Side-chain swaps in a minibinder against a nucleotidyltransferase family protein

The target is a nucleotidyltransferase family protein from Azonexaceae.

Target sequence: MKAPSERVAYGLPLSDLKRILAVLAQEPAIRRVILFGSRAKWNFRNGSDIDLCLEAPALDPGKVSRLASDLDDLLLPWKIDLILRHEIQHPGLVDHIQRVGIPLVIGMAAAQ

Starting binder sequence: QTEYEQIKEAMDFRANNIEKYLKTEDEELKKKLISVAKKMYKKFPKNIQAISMLAFVYVIVDDEEKAAYYEEELKKLN

The predicted pose of the binder on its target:
């Protein structure tokens, strides 16, 4: 099997996706990472943000800023927006994520 | 069982088994990953999650031609 870094999903090289997931995997309170927004709908441009919903009911909200900073340190060319599933107030956003959200496989980062 | 529940179960199956596939390259697991995702696409051909799951499985199993095909099918829904 060829190296995963040659594959692209949602306009993202698989190697970059794995790097993102590896950062998030360091936080055991995160149970799932859900891609949503334009990339999940395949309606994105090359520079579109990466919108991630974290299923992490036990995660201290203050830690989201630290995760965002760790992701920024990857120096990827896209802005990564994080939200906590249990803190979403807008029913329309919940519906959007339920209808188009794509679970990203955290274990994939460990499989290298 | 609703469309939502069927799609969710298939996505959970994918999530629980992709790491194992990447580590082992087991052919029977490859076939099952494709089969489950393909079944959801056939049942719900306009469901974004079903098409996306199938496209992603084809990326993971390194079938570039089929991955590109289903990524194009996703674009048609927008």
């Amino acid at each position: 099997m060829k190296a995963p870094s040659e594959r692209v999903a949602y306009g993202l090289p698989l190697s970059d996706l794995k790097r993102i997931l590896a950062v998030l995997a360091q936080e055991p309170a995160i149970r799932r990472v859900i891609l949503f927004g334009s990339r999940a709908k395949w309606n994105f441009r090359n520079g579109s943000d990466i919108d991630l919903c974290l299923e992490a009911p036990a995660l201290d909200p203050g830690k989201v800023s630290r995760l965002a900073s760790d992701l920024d340190d990857l120096l990827l060319p896209w802005k990564i927006d994080l939200i906590l599933r249990h803190e979403i107030q807008h029913p329309g956003l919940v519906d959007h994520i339920q209808r188009v959200g794509i679970p990203l496989v955290i274990g994939m980062a460990a499989a290298q | 069982q609703t469309e939502y529940e069927q799609i969710k179960e298939a996505m959970d199956f994918r999530a629980n088994n992709i790491e194992k596939y990447l580590k082992t390259e087991d052919e029977e697991l490859k076939k099952k990953l494709i089969s489950v995702a393909k079944k959801m696409y056939k049942k719900f051909p306009k469901n974004i999650q079903a098409i996306s799951m199938l496209a992603f499985v084809y990326v993971i199993v390194d079938d570039e031609e089929k991955a590109a095909y289903y990524e194009e099918e996703l674009k048609k829904l927008n």

All structures here are computed, so every effect on binding is a prediction and not a measurement.

1. We swap the binder's glutamate 19 to proline in helix 1, where the glutamate rests against target Gly107. The predicted consequence for complex formation is a large gain, and this mutant becomes the baseline. Pro19 keeps that contact and adds target Val105. A compact, nonpolar ring probably suits this uncharged patch better than a carboxylate, despite proline's usual cost in a helix.

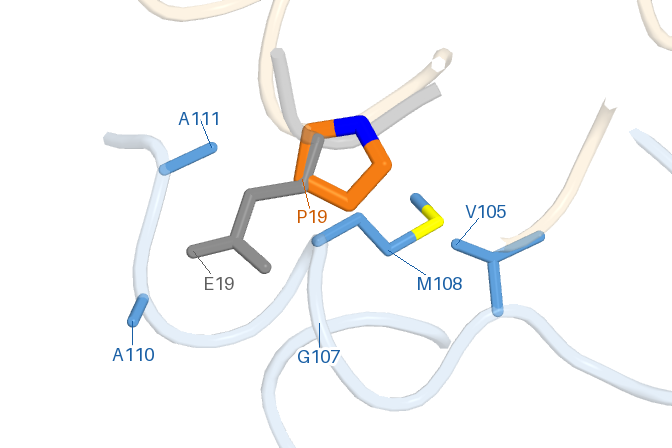
Glutamate 19 to proline, with the old side chain gray, the new one orange, and target Val105, Gly107, Met108, Ala110 and Ala111 blue. Only one of the repeated predictions is pictured each time, with dashes for its possible hydrogen bonds; a bond that most other predictions lack is treated as absent in the text.

2. This mutant combines proline 19 to methionine, glutamine 49 to tryptophan and serine 52 to isoleucine. Pro19 touches target Val105 and Gly107. In helix 3, Gln49 hydrogen-bonds to the target backbone at Gln98 and Gly101, and Ser52 to target Tyr10. So edited, the binder is expected to bind far less strongly, and the baseline stands. The binder shifts, putting Met19 against target Leu21 and Val105, Trp49 against target Ala40 and Lys41, and Ile52 against target Tyr10 and Trp42. Trading hydrogen bonds for bulk may be responsible, though no swap can be singled out.

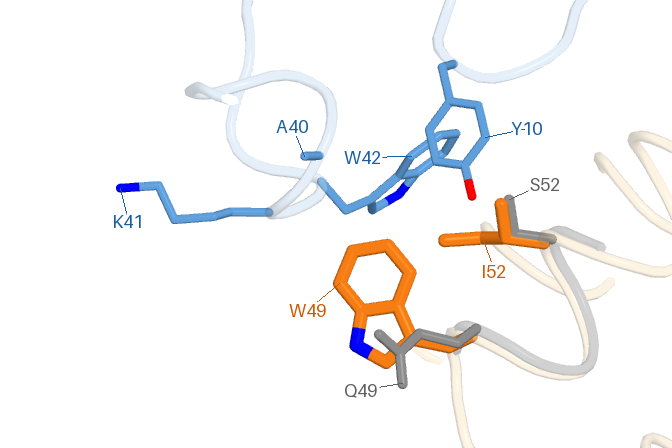
Glutamine 49 to tryptophan and serine 52 to isoleucine, with the old binder laid onto the new pose, beside target Tyr10, Ala40, Lys41 and Trp42.

3. Next come alanine 15 to proline, phenylalanine 56 to alanine and isoleucine 60 to valine. Ala15 grazes target Val105, Phe56 lies against target Ala9, Tyr10, Leu14 and Met108, and Ile60 touches target Leu14 while its backbone hydrogen-bonds to target Arg7. The computed outcome for binding is a steep decline, so we keep the baseline. No reliable complex emerges. Removing the aromatic ring plausibly hollows out the interface, and the extra proline could distort helix 1.

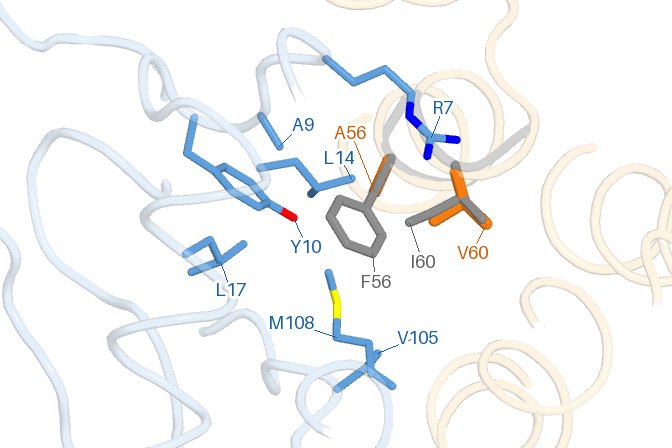
Phenylalanine 56 to alanine and isoleucine 60 to valine, laid onto the baseline pose near target Arg7, Ala9, Tyr10, Leu14 and Met108.

4. Here we swap alanine 15 to glycine, isoleucine 60 to tyrosine and glutamate 71 to arginine. The old residues sit by target Val105, Leu14 and Trp42, respectively. With these in place, the modelled binder falls far short of the baseline, which we retain. Its position on the target is uncertain. Glycine may loosen the helix, tyrosine may crowd its neighbours, and arginine reverses a charge, but their effects cannot be separated.

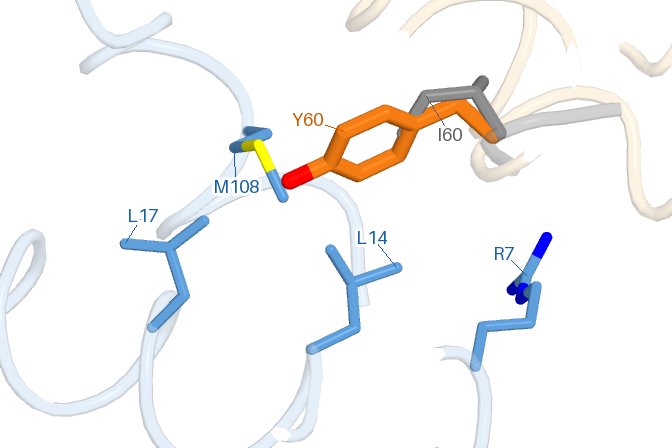
Isoleucine 60 to tyrosine, laid onto the baseline pose beside target Arg7, Leu14, Leu17 and Met108.

5. The single swap of arginine 14 to glutamate replaces a helix 1 residue that hydrogen-bonds to the backbone of target Pro103. Incorporating it is predicted to reduce affinity, so it is dropped. Glu14 finds no lasting partner, although binder Asp12 gains a salt bridge to target Arg32. From this mutant alone, either the missing bond or the new negative charge could be the cause.

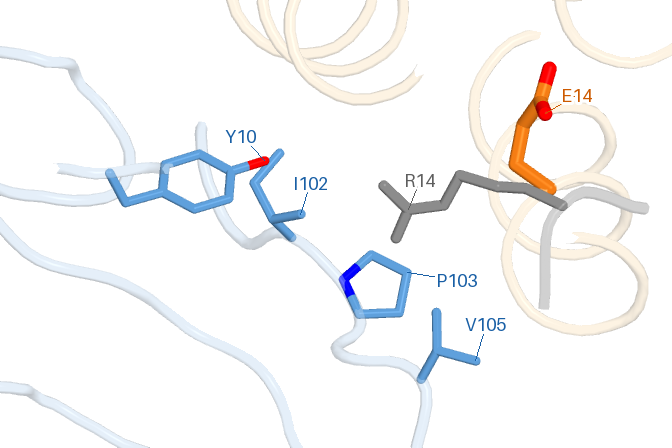
Arginine 14 to glutamate, near target Tyr10, Ile102, Pro103 and Val105.

6. This mutant carries glutamate 28 to lysine, serine 52 to asparagine and glutamate 64 to glutamine. Glu28 in helix 2 has no regular target partner, Ser52 bonds to target Tyr10 and touches target Ile102, and Glu64 in helix 4 forms a salt bridge with target Lys2. For complex formation the prediction is a gain, and all three swaps enter the baseline. Asn52 stays against Ile102 and now hydrogen-bonds to the target's Trp42 and Ala40 backbone, while binder Ile48 picks up target Lys41. Neither Lys28 nor Gln64 steadily engages the target, so the asparagine is the likeliest contributor, though it is not isolated here.

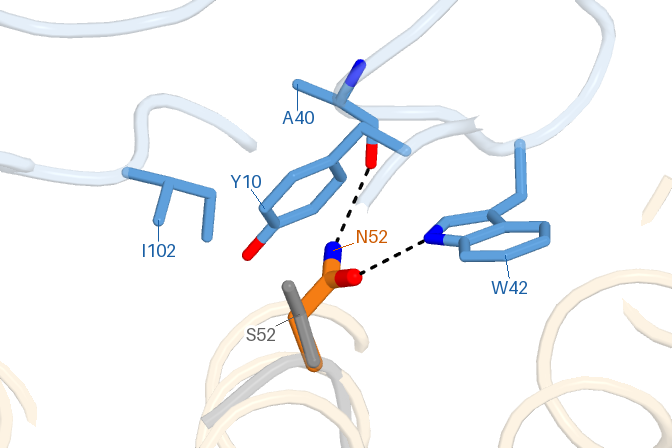
Serine 52 to asparagine, among target Tyr10, Ala40, Trp42 and Ile102.

7. We now swap asparagine 16 to aspartate, asparagine 52 to aspartate and isoleucine 60 to asparagine. Asn16 makes no consistent contact, Asn52 bonds to target Ala40 and Trp42, and Ile60 meets target Arg7 and Leu14. This binder is expected to bind much less strongly, and the baseline holds. There is no trustworthy pose to inspect. Aspartate cannot donate a hydrogen bond as the amide can, and position 60 loses its hydrophobic side chain, so either might contribute.

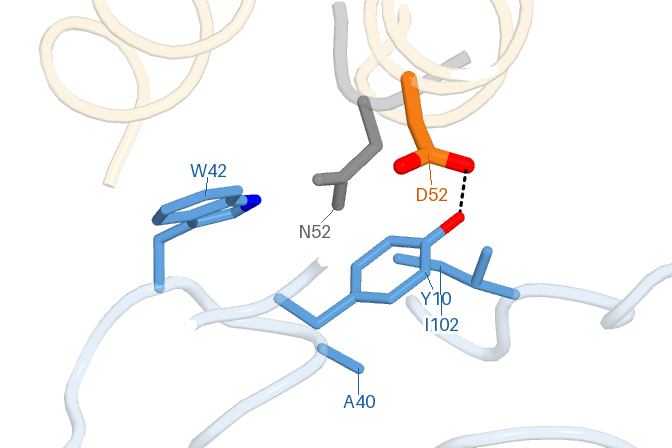
Asparagine 52 to aspartate, with target Tyr10, Ala40, Trp42 and Ile102.

8. Swapping asparagine 52 to glutamine adds a methylene to the side chain that bridges target Ala40 and Trp42. The modelled outcome is a decline in binding, so Asn52 stays. Gln52 bonds to the target backbone at Arg39 and Ala40 and touches target Tyr10 and Ile102, but the Trp42 bond is gone. Binder Ile48 also loses target Lys41. The amide is probably now held too far out for the best fit.

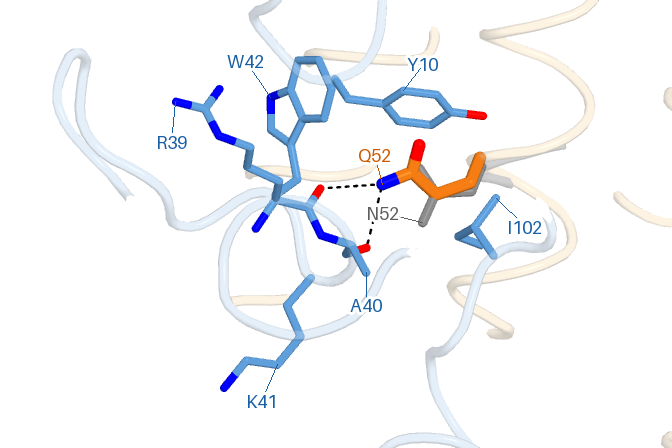
Asparagine 52 to glutamine, with target Tyr10, Arg39, Ala40, Trp42 and Ile102.

9. Asparagine 52 to serine restores the starting residue in place of that same bridge, leaving Lys28 and Gln64 as they are. With serine back, the binder is predicted to underperform the baseline by a wide margin, and we discard it. Ser52 bonds only to target Tyr10, binder Ile48 leaves target Lys41, and binder Asn78 loses its bond to the target's Trp42 backbone. This isolates the value of the asparagine, which seems to steady neighbouring contacts too.

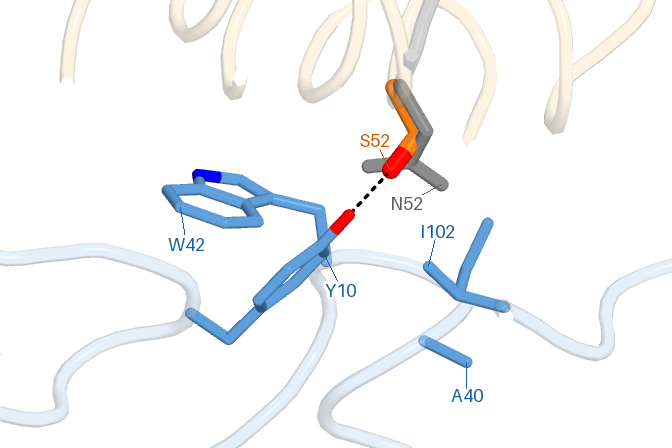
Asparagine 52 to serine, beside target Tyr10, Ala40, Trp42 and Ile102.

10. Asparagine 52 to lysine puts a flexible amine where the amide meets target Ala40, Trp42 and Ile102. Incorporating it sharply reduces predicted affinity, and the baseline is unchanged. The binder cannot be placed with confidence. Lysine is probably too long for the site, and its charge would be costly to bury.

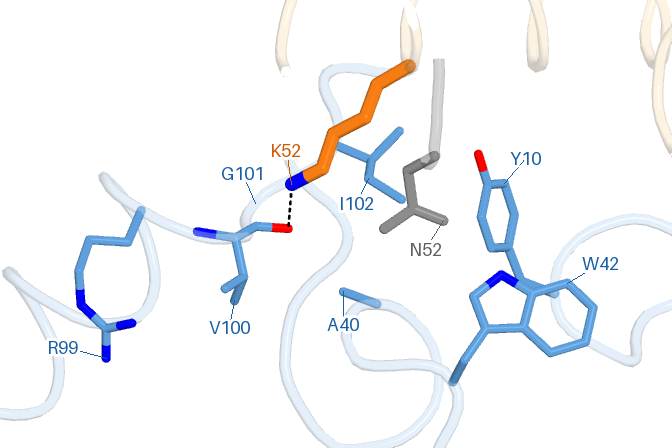
Asparagine 52 to lysine, with target Tyr10, Ala40, Trp42 and Arg99 through Ile102.

11. Arginine 14 to glutamine revisits the residue bonded to the backbone of target Pro103. The computed effect on complex formation is a gain, making this the new baseline. Gln14 has no persistent contact; elsewhere, binder Leu22 regains target Met108 and binder Ile60 loses target Leu14. Since glutamine and glutamate both give up the Pro103 bond, negative charge is the likelier problem in mutant 5, although the baselines differ. The contacts do not clearly explain the gain itself.

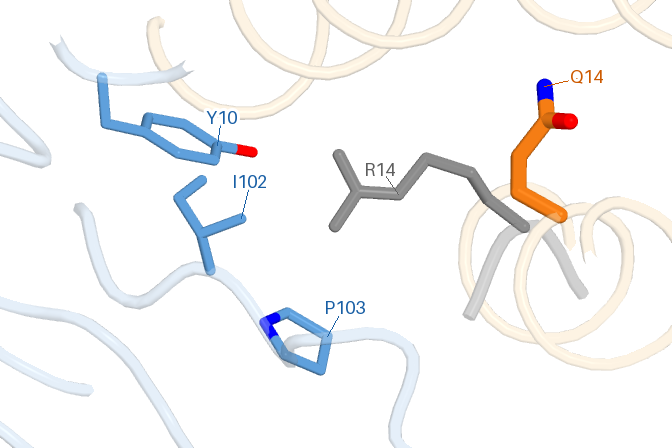
Arginine 14 to glutamine, near target Tyr10, Ile102 and Pro103.

12. Aspartate 62 to glutamate lengthens a binder loop residue that leans on target Arg7. With this swap the binder is expected to bind about as strongly, so we keep Asp62. Glu62 makes the same contact, suggesting that the loop accommodates either acid.

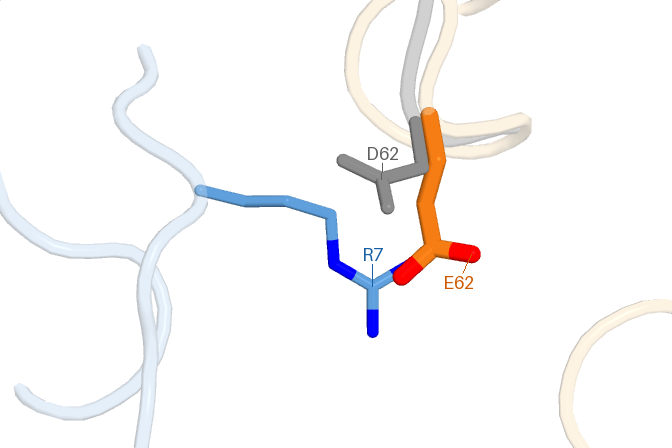
Aspartate 62 to glutamate, beside target Arg7.

13. This mutant has proline 19 to lysine, glutamine 49 to asparagine and glutamate 71 to aspartate. Pro19 covers target Val105 and Gly107, Gln49 lies along target Gln98 through Ile102, and Glu71 touches target Trp42. The predicted outcome is a large decline in binding, and none is kept. No dependable pose is found. The shorter side chains may fail to reach their partners, and lysine brings charge to a nonpolar patch, but the blame cannot be apportioned.

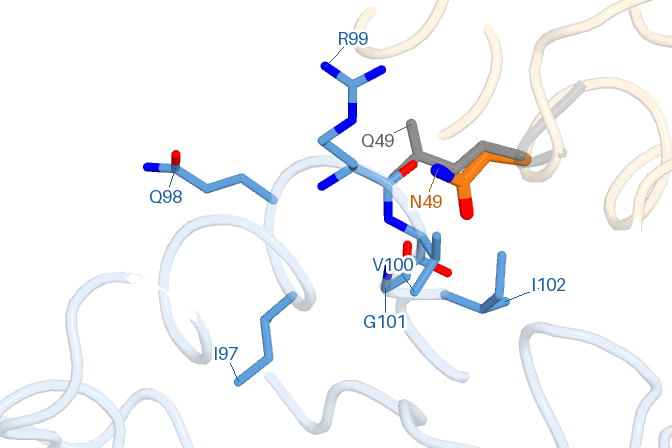
Glutamine 49 to asparagine, laid onto the baseline pose along target Ile97 through Ile102.

14. Lysine 75 to arginine alters a helix 4 residue lying against target Trp42. With arginine in place, the modelled binder roughly matches the baseline, and Lys75 remains. Arg75 keeps the contact, and binder Lys23 picks up target Ala111. Either long, positive side chain can presumably rest against the indole ring.

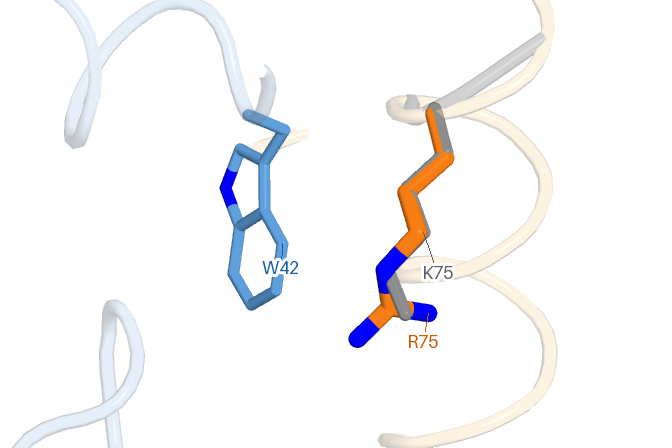
Lysine 75 to arginine, beside target Trp42.

15. Asparagine 52 to glycine removes the side chain between target Ala40, Trp42 and Ile102. Incorporating it greatly lowers computed affinity, so the baseline stands. Gly52 makes only a backbone hydrogen bond to target Tyr10. Binder Ile18, Ile48 and Asn78 lose contacts, though binder Asp12 gains a salt bridge to target Arg32. As with serine, the site is probably underfilled, and glycine may also weaken helix 3.

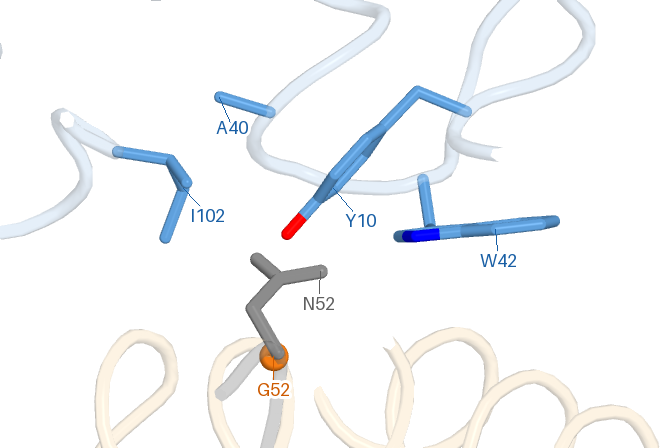
Asparagine 52 to glycine, among target Tyr10, Ala40, Trp42 and Ile102.

16. Asparagine 52 to arginine substitutes a guanidinium group for the amide bonded to target Ala40 and Trp42. The predicted consequence for complex formation is a large loss, and Asn52 is retained. No convincing bound arrangement appears. As with lysine, length and charge probably outweigh the ability to donate hydrogen bonds.

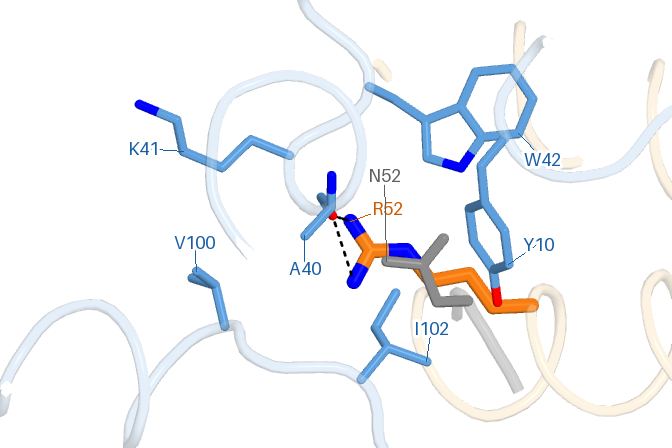
Asparagine 52 to arginine, with target Tyr10, Ala40, Lys41, Trp42, Val100 and Ile102.

The best design overall is mutant 11, predicted to bind far better than the start. It carries arginine 14 to glutamine, glutamate 19 to proline, glutamate 28 to lysine, serine 52 to asparagine and glutamate 64 to glutamine.

Final binder sequence: QTEYEQIKEAMDFQANNIPKYLKTEDEKLKKKLISVAKKMYKKFPKNIQAINMLAFVYVIVDDQEKAAYYEEELKKLN

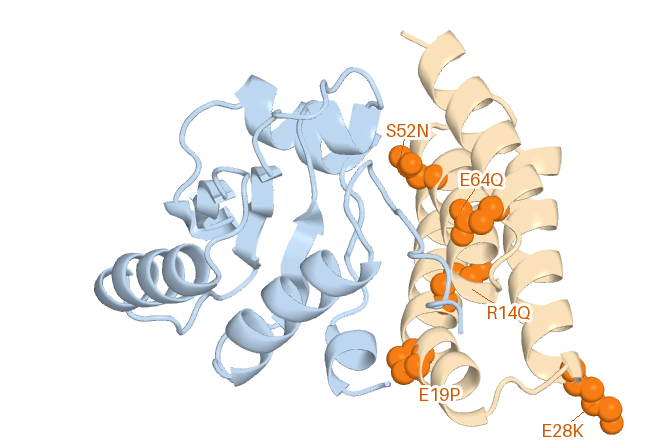
The final complex, with the target pale blue, the binder pale orange and the swapped side chains as orange spheres.

Against this target, the predictions favor neutral amides in helix 3, flanked by hydrophobic packing. The clearest preference is for binder Asn52, bridging the target's Ala40 backbone and Trp42. Glutamine does worse there, and serine, glycine, lysine and arginine far worse. In helix 1 they favor proline over glutamate at 19, where Ile18, Pro19 and Leu22 cover the target stretch from Val105 to Ala111. At 14, neutral glutamine beats arginine, and glutamate is best avoided.

Binder Gln49 on the target backbone, aromatic Phe56 against target Ala9, Tyr10 and Met108, and binder Ala15, Ile60 and Glu71 all look worth keeping, though they are changed only in combinations. Binder Glu71, Leu74 and Lys75 together cover target Trp42. Charge-preserving swaps at binder positions 62 and 75 are tolerated but bring no predicted gain.